# Design notes: an antibody Fv against a stress-response A/B barrel protein

The target was the stress-response A/B barrel domain-containing protein from Microbacterium.

Target sequence: MVLFRVRDDVGAASIAAAVTTLHDLGRHVGVVSWAVERSLDERKGVIIAQDGTFADAEAFREWRSSDAHREAADQMARISDWWVADWEQPAT

Starting antibody, heavy chain (HC) and light chain (LC), each numbered sequentially from its first residue: VH: EVQLVQSGGGLVQPGRSLRLSCTASGFALSSYLISWVRQAPGKGLEWVGFIVPEVLGGTTEYAASVKGRFTISRDDSKSIAYLQMNSLKTEDTAVYYCTRTSPLSEYWGQGTLVTVSS VL: DVVMTQSPLSLPVTPGEPASISCRSSQSQLSSNGSDFVDWYLQKPGQSPQLLIYLLNNRASGVPDRFSGSGSGTDFTLKISRVEAEDVGVYYCMQETPDGQITFGPGTKVDIK

Structure prediction before any mutation:
Amino acid sequence: MVLFRVRDDVGAASIAAAVTTLHDLGRHVGVVSWAVERSLDERKGVIIAQDGTFADAEAFREWRSSDAHREAADQMARISDWWVADWEQPAT
Amino acid sequence: EVQLVQSGGGLVQPGRSLRLSCTASGFALSSYLISWVRQAPGKGLEWVGFIVPEVLGGTTEYAASVKGRFTISRDDSKSIAYLQMNSLKTEDTAVYYCTRTSPLSEYWGQGTLVTVSS
Amino acid sequence: DVVMTQSPLSLPVTPGEPASISCRSSQSQLSSNGSDFVDWYLQKPGQSPQLLIYLLNNRASGVPDRFSGSGSGTDFTLKISRVEAEDVGVYYCMQETPDGQITFGPGTKVDIK
Repeated sequence: MVLFRVRDDVGAASIAAAVTTLHDLGRHVGVVSWAVERSLDERKGVIIAQDGTFADAEAFREWRSSDAHREAADQMARISDWWVADWEQPAT
Repeated sequence: EVQLVQSGGGLVQPGRSLRLSCTASGFALSSYLISWVRQAPGKGLEWVGFIVPEVLGGTTEYAASVKGRFTISRDDSKSIAYLQMNSLKTEDTAVYYCTRTSPLSEYWGQGTLVTVSS
Repeated sequence: DVVMTQSPLSLPVTPGEPASISCRSSQSQLSSNGSDFVDWYLQKPGQSPQLLIYLLNNRASGVPDRFSGSGSGTDFTLKISRVEAEDVGVYYCMQETPDGQITFGPGTKVDIK
């Protein structure tokens, strides 16, 4: 899970382009679920939440090392700061 | 395949209204910002406005030249974006493009000619 | 309102030679990140525009590495390291301001001598 705090000087089209990039990043093989949402709580500014679930740890590592991830990270670094929370879910 | 197919252009008199349609296929329209850009004959590109995805509140922005006269909307269930053009002026004569803006993939409609003339 | 200008407005080129197009915004953003919201488009003859460069200096998908963008403040540059015949067309810069306004430059027509 990642929370992106978008800088106050970023226009709506640039925010939407970033949201689209984050959505497209979820089309990677091994992604089980993917959500990109705007936070309802705006006391800290515009916050975009990206939450993804992967089939296994190898799928996550492949995703994180991909060129698409690097390009998305570079784009998001231009417009935001972020916090990452990653965890493993219990086996069934 | 991803496509944006436009319709609704034509010849209209000044002061009249026209609605352009932009029909999407091959992707979920709801995830994308849709922009309208126009190009007068023999001239450069001019931004008209955009509508953001619903996840960002579905809000719109317009160029000063069209604000108050033009309205952008979307019907994501039908995969259609609209440009409603009211109080048309001769300077609105142009080819109108809809576009899906994405840094990784950008698609443009084929363009729709709107001619505003008496 | 932001006004974007381009120089030159017409650029005759010889294939194999470098080319450079300048773009200037009438309104500086207060932070260096504001200048990052510059894109470059190419409209080839008879075609819809296509994105070349986004966020100042990132090449769009499928764009050859002979295209590069740079700049800061109000001054931006698109460079083509070796012009090819397929590069003819009109090049537009574009900027988004923090209030969500988008402005295209007037275009630079690149043509073979």

All structures and binding outcomes here are computer estimates derived from predicted interfaces; none has been measured in the laboratory.

## HC L to F at position 56, with HC S to N at position 102

This design carried two changes, L to F at HC position 56 and S to N at HC position 102. Together they were predicted to diminish binding severely, so the starting antibody remained the current lead. L56 sits in CDR-H2, where it packed against I15, A16 and V19 on a target helix and R38 on a neighboring strand. S102, in CDR-H3, made only slight contact with T20 and D24. With both changes in place, the model no longer settled on a reliable arrangement of the complex, so there were no new contacts to read. One possible reason is that the bulkier phenylalanine did not fit the space leucine had filled, but the pair was not separated here.

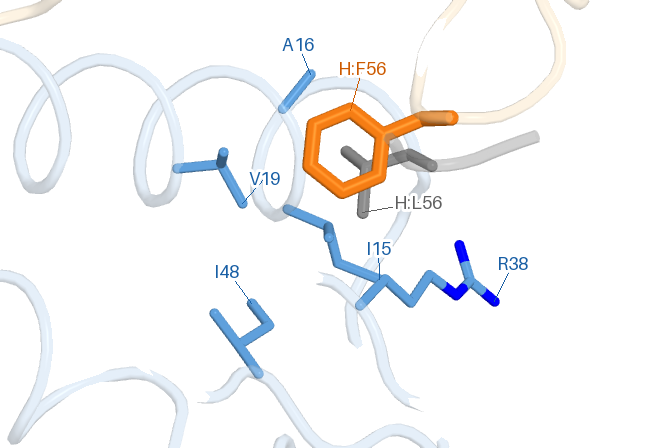
Close-up of HC L56F with target residues I15, A16, V19, R38 and I48; the old side chain is gray, the new one orange and the target blue. These views use one predicted model apiece and draw its polar contacts as dashes; the text goes by what most predictions agree on, which may be fewer bonds.

## HC P to Y at position 103, with LC G to Y at position 34

Here P became Y at HC position 103 and G became Y at LC position 34. The pair was predicted to be harmless, leaving binding about level, and the current lead was kept. In CDR-H3, P103 had packed on A17 alone. Y103 reached A17, A18 and Q75, and its side chain hydrogen-bonded to the backbone of S14. In CDR-L1, Y34 touched D9 as lightly as G34 had. Elsewhere, LC D36 gained a salt bridge with R78, and LC Y54 packed on Q75. The contacts do not explain why so many additions brought no predicted gain.

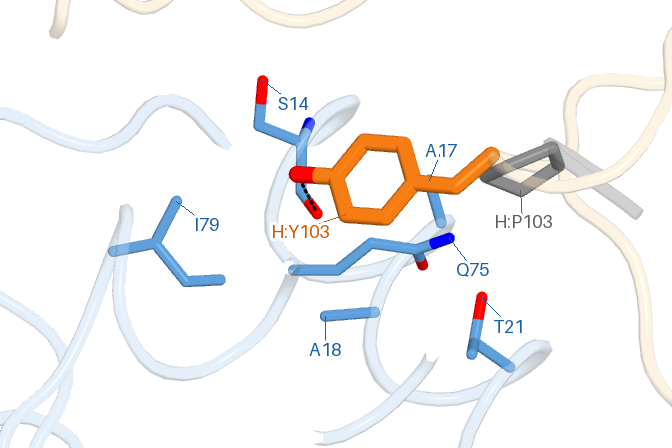
Close-up of HC P103Y with target residues S14, A17, A18, T21, Q75 and I79.

## HC P to F at position 103

This design made a single change to the starting antibody, P to F at HC position 103. It was predicted to strengthen binding, and it became the current lead. The small contact between P103 and A17 gave way to broader packing on S14, A17, A18 and Q75. LC Y54 also gained packing and a hydrogen bond at Q75, and LC L55 now packed on R78. A likely reason is that a large, nonpolar ring covered more of this alanine-rich helix than proline could.

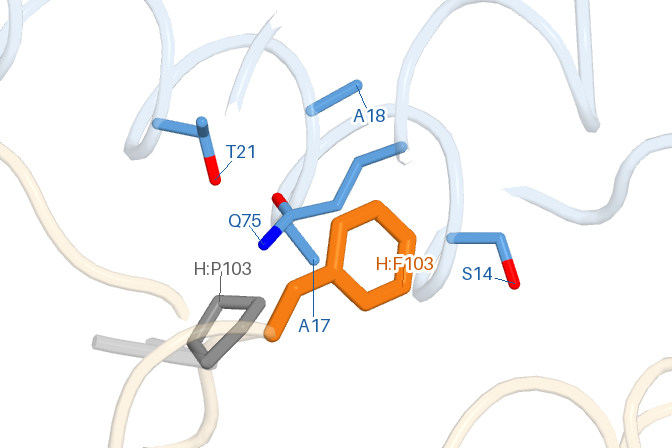
Close-up of HC P103F with target residues S14, A17, A18, T21 and Q75.

## HC S to E at position 31, with LC N to S at position 58

Two changes were added to the lead: S to E at HC position 31 and N to S at LC position 58. The complex was predicted to be stabilized, and both changes were carried forward. In CDR-H1, the backbone of residue 31 kept its hydrogen bond to T20, while the new glutamate side chain formed a salt bridge with R27 and packed on H23. It also lay close to D24, which has the same negative charge. In CDR-L2, N58 had scarcely met R78, whereas S58 hydrogen-bonded to it. Opposite charges at E31 and R27 plausibly helped, but the two changes were never tested apart.

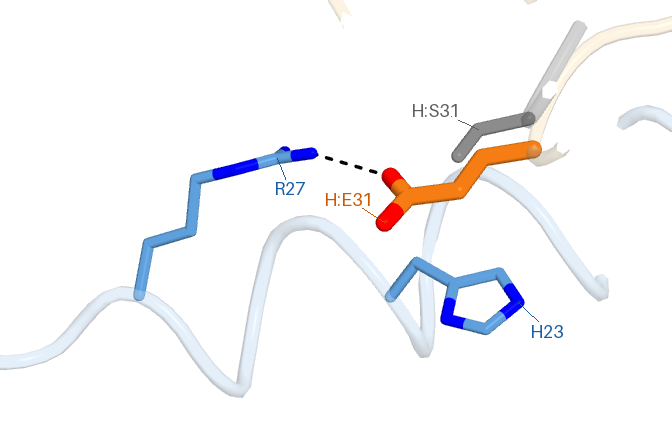
Close-up of HC S31E with target residues H23 and R27.

## HC L to Y at position 33

The change was L to Y at HC position 33, in CDR-H1. It was predicted to be very harmful, and the lead stayed as it was. L33 had packed on A13 and A16 of the target helix. Y33 still packed on both, and its backbone gained a hydrogen bond to T20. HC R100 even formed a salt bridge with D24, although the backbone bond from E31 to T20 disappeared. The listed contacts do not account for so large a loss; the extra bulk of tyrosine against closely packed alanines is one possibility.

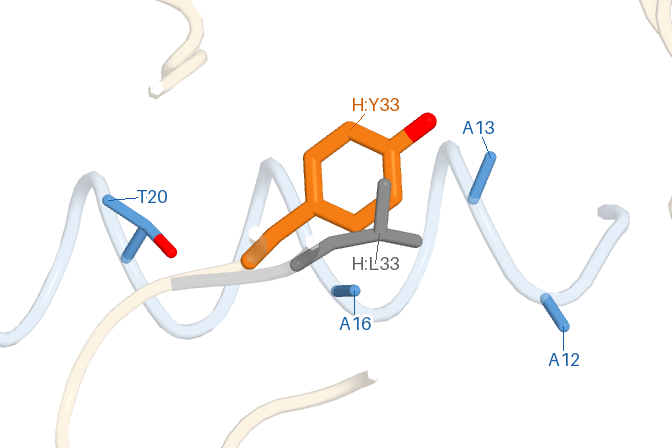
Close-up of HC L33Y with target residues A12, A13, A16 and T20.

## HC L to F at position 56, with LC I to Y at position 102

L to F at HC position 56 was tried again, this time with I to Y at LC position 102. Binding was predicted to be greatly weakened, and neither change was kept. L56 had still been packing on I15, A16, V19 and R38, while I102, in CDR-L3, only grazed A13. As in the earlier design with F56, the modelled complex had no dependable arrangement. F56 was common to both failures, which makes it a reasonable suspect, though each time it had a partner.

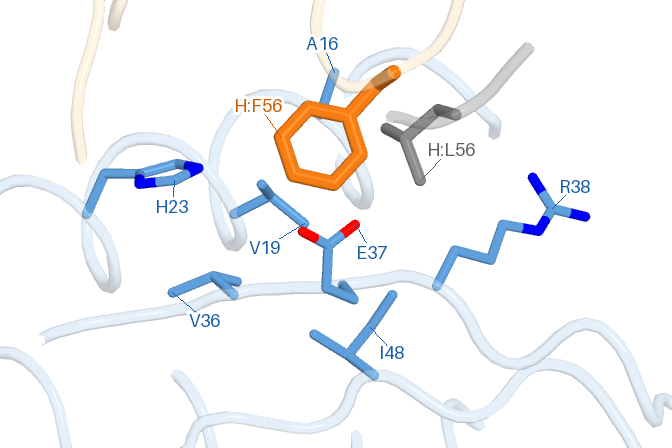
Close-up of HC L56F with target residues A16, V19, H23, V36, E37, R38 and I48.

## HC V to T at position 52

V became T at HC position 52, in CDR-H2. The change was predicted to make little difference to binding, and V52 was retained. Both side chains made only passing contact with A12. Nearby, HC P53 began to pack on A16, and E31 no longer sat close to D24. Valine and threonine are similar in size, which fits the flat result.

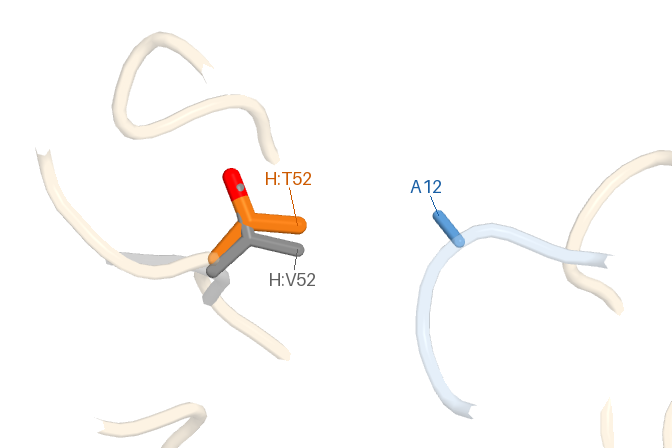
Close-up of HC V52T with target residue A12.

## LC L to Q at position 55

This design changed L to Q at LC position 55, in CDR-L2. It was predicted to weaken binding, and L55 stayed in the lead. The listed contacts were the same before and after: a hydrogen bond from the residue's backbone to R78, plus side-chain packing on R78. What differed was the side chain's polarity. Glutamine probably gave up some nonpolar burial without gaining a polar partner in return.

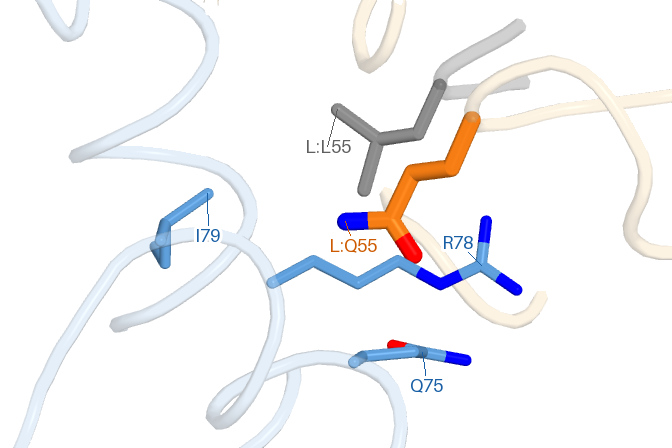
Close-up of LC L55Q with target residues Q75, R78 and I79.

## LC G to F at position 100

G was replaced by F at LC position 100, in CDR-L3. The complex was predicted to be strongly destabilized, and G100 was restored. Glycine had only brushed A12. With phenylalanine there, the model gave no trustworthy placement of the antibody. The likeliest reason is size, since a large ring took the place of a residue with no side chain beside the target helix.

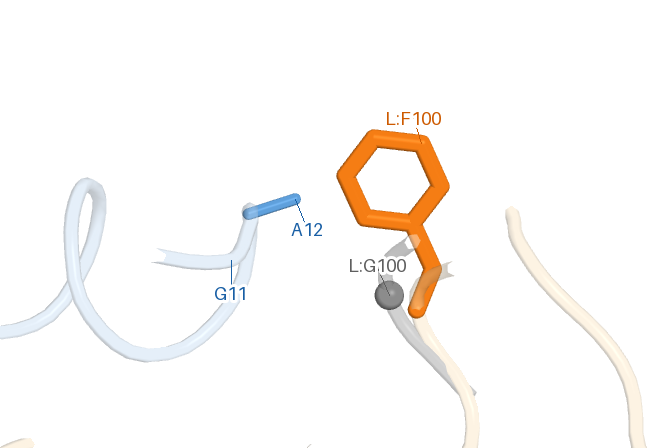
Close-up of LC G100F with target residues G11 and A12.

## HC F to P at position 50

The change was F to P at HC position 50, in CDR-H2. It was predicted to diminish binding drastically, and F50 remained. F50 had packed on A12 and A13 near the start of the target helix. P50 left the model without a clear arrangement of the two proteins. Proline is smaller and lacks the aromatic ring, so it probably could not replace that nonpolar surface.

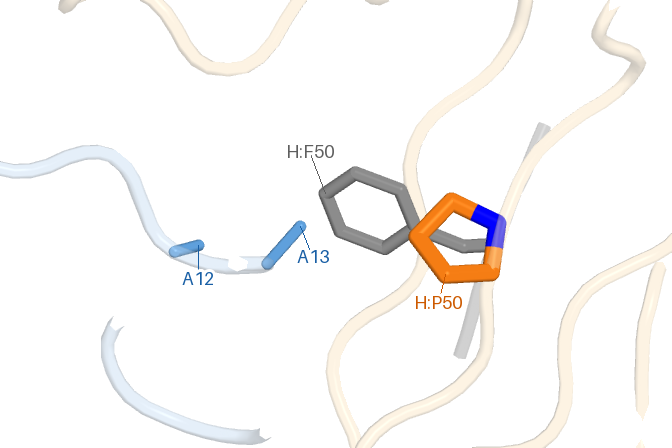
Close-up of HC F50P with target residues A12 and A13.

## HC L to E at position 33, with LC S to K at position 58

Two changes were made at once: L to E at HC position 33 and S to K at LC position 58. Together they were predicted to weaken binding, and the lead was unchanged. E33 kept its packing on A16 but lost A13. K58 gave up the hydrogen bond to R78, formed salt bridges with E71 and D74, and packed on Q75. A charged glutamate suits the nonpolar alanines poorly, which may be why K58's new salt bridges did not bring a net gain. The design does not show how much each change contributed.

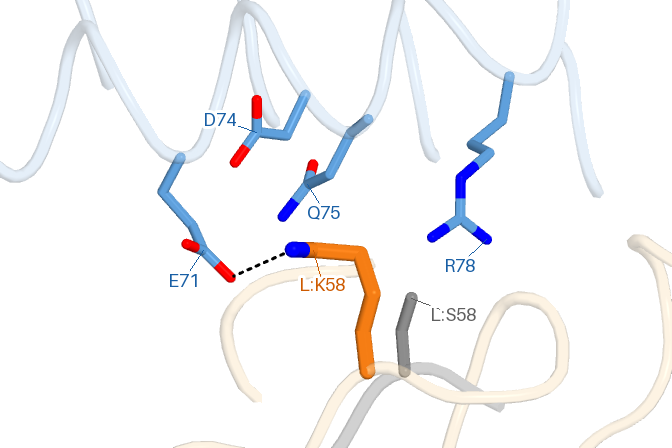
Close-up of LC S58K with target residues E71, D74, Q75 and R78.

## HC P to E at position 53

P became E at HC position 53, in CDR-H2. The change was predicted to boost binding, and it joined the current lead. P53 had made only marginal contact with A16. E53 packed on A16 and its side chain hydrogen-bonded to T20, while neighboring HC V52 also came to pack on A16. LC Y54 lost its packing on Q75. The new polar partner at T20 probably outweighed that loss.

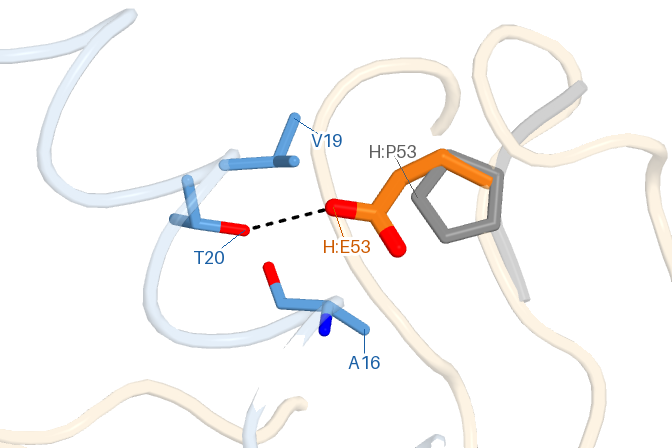
Close-up of HC P53E with target residues A16, V19 and T20.

## LC E to I at position 96

This design changed E to I at LC position 96, in CDR-L3. It was predicted to be severely harmful, and E96 was kept. The E96 side chain had hydrogen-bonded to the backbone of A12, A13 and S14 and to the side chain of S14, while packing on G11 and A13. I96 kept only the packing on A13. The whole antibody shifted in the model, and contacts from HC E31 and F50 were lost as well. Isoleucine cannot form hydrogen bonds through its side chain, which plausibly explains much of the drop.

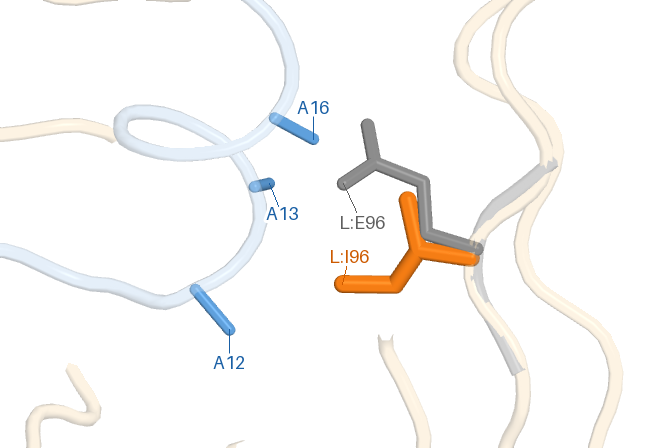
Close-up of LC E96I, with the old binder laid onto the new pose and target residues A12, A13 and A16 drawn.

## HC L to H at position 56, with LC L to Q at position 55

L to H at HC position 56 was paired with L to Q at LC position 55. The pair was predicted to destabilize the complex greatly, and both leucines stayed. HC L56 had packed on I15, A16, V19 and R38, and LC L55 had held R78. The model found no convincing arrangement with both replaced. Q55 alone had been predicted to cost less, so H56 probably added to the damage, perhaps because histidine is more polar than the surface leucine had covered.

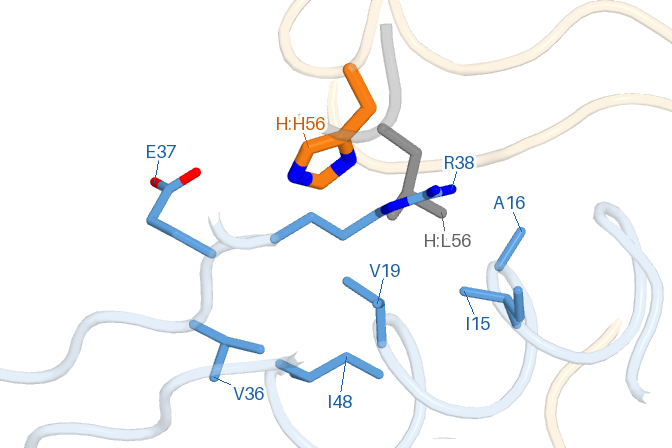
Close-up of HC L56H with target residues I15, A16, V19, V36, E37, R38 and I48.

## HC T to Y at position 101, with LC Y to R at position 54

The changes were T to Y at HC position 101 and Y to R at LC position 54. Together they were predicted to strengthen binding, and both entered the lead. In CDR-H3, T101 had met T20 only weakly, whereas Y101 packed on A13 and A17. On the light-chain framework, Y54 had hydrogen-bonded to Q75, and R54 showed no lasting contact with the target. HC F103 gave up its packing on A17 and A18, and E31 its packing on H23. The aromatic ring of Y101 may have made up for these losses, but R54's share is unknown.

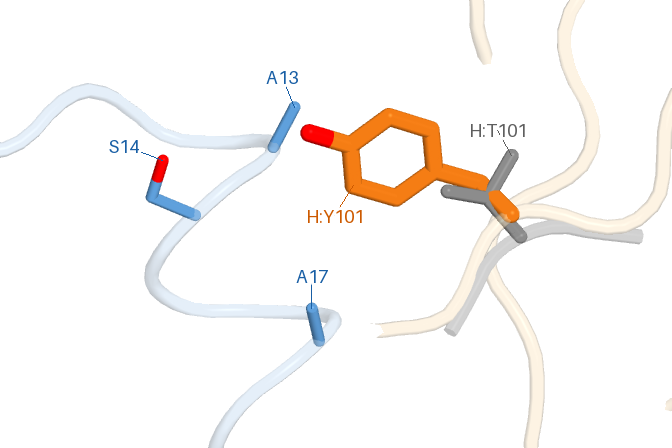
Close-up of HC T101Y with target residues A13, S14 and A17.

## The final antibody

The last lead was also the best overall, with binding predicted to be far stronger than the starting antibody's. It carried E31, E53, Y101 and F103 on HC, and R54 and S58 on LC.

Final antibody: VH: EVQLVQSGGGLVQPGRSLRLSCTASGFALSEYLISWVRQAPGKGLEWVGFIVEEVLGGTTEYAASVKGRFTISRDDSKSIAYLQMNSLKTEDTAVYYCTRYSFLSEYWGQGTLVTVSS VL: DVVMTQSPLSLPVTPGEPASISCRSSQSQLSSNGSDFVDWYLQKPGQSPQLLIRLLNSRASGVPDRFSGSGSGTDFTLKISRVEAEDVGVYYCMQETPDGQITFGPGTKVDIK

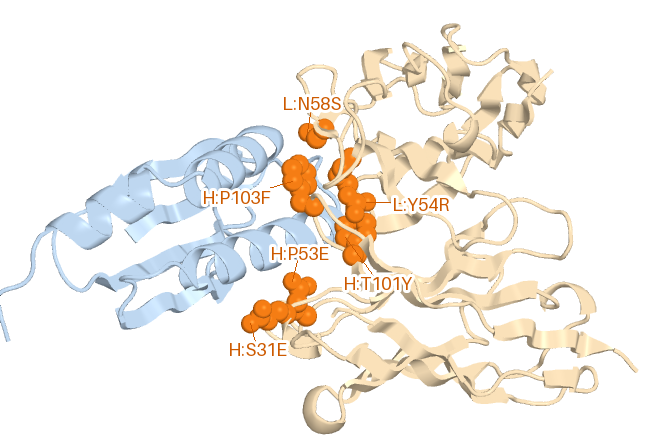
The whole final complex, with the target in pale blue, the binder in pale orange and the side chains that differ from the start as orange spheres.

## What this target wants from a binder

The predictions favor a nonpolar heavy-chain surface against the target's alanine-rich helix. F50 covered A12 and A13, L33 covered A13 and A16, and L56 covered I15, A16 and V19. Leucine looked best at position 33, where tyrosine failed alone and glutamate failed in a pair. It also looked best at position 56, although phenylalanine and histidine were tried there only alongside other changes.

In CDR-H3, phenylalanine at 103 was favored on its own, while tyrosine there, tested with a second change, brought no gain. Tyrosine at 101 looked promising, with its effect still tied to LC R54.

Polar and charged side chains paid off where they had a partner. HC E53 met T20, and HC E31 met R27, though E31's benefit was not isolated. LC E96 appeared essential for its hydrogen bonds along A12, A13 and S14. Near R78, the predictions favored leucine over glutamine at LC 55, and serine at LC 58 was compatible with improved binding.

The things to avoid are a large side chain in place of LC G100, the loss of the aromatic ring at HC 50, and the loss of the acidic group at LC 96. More contacts alone did not guarantee a better prediction, as Y33 and Y103 both showed.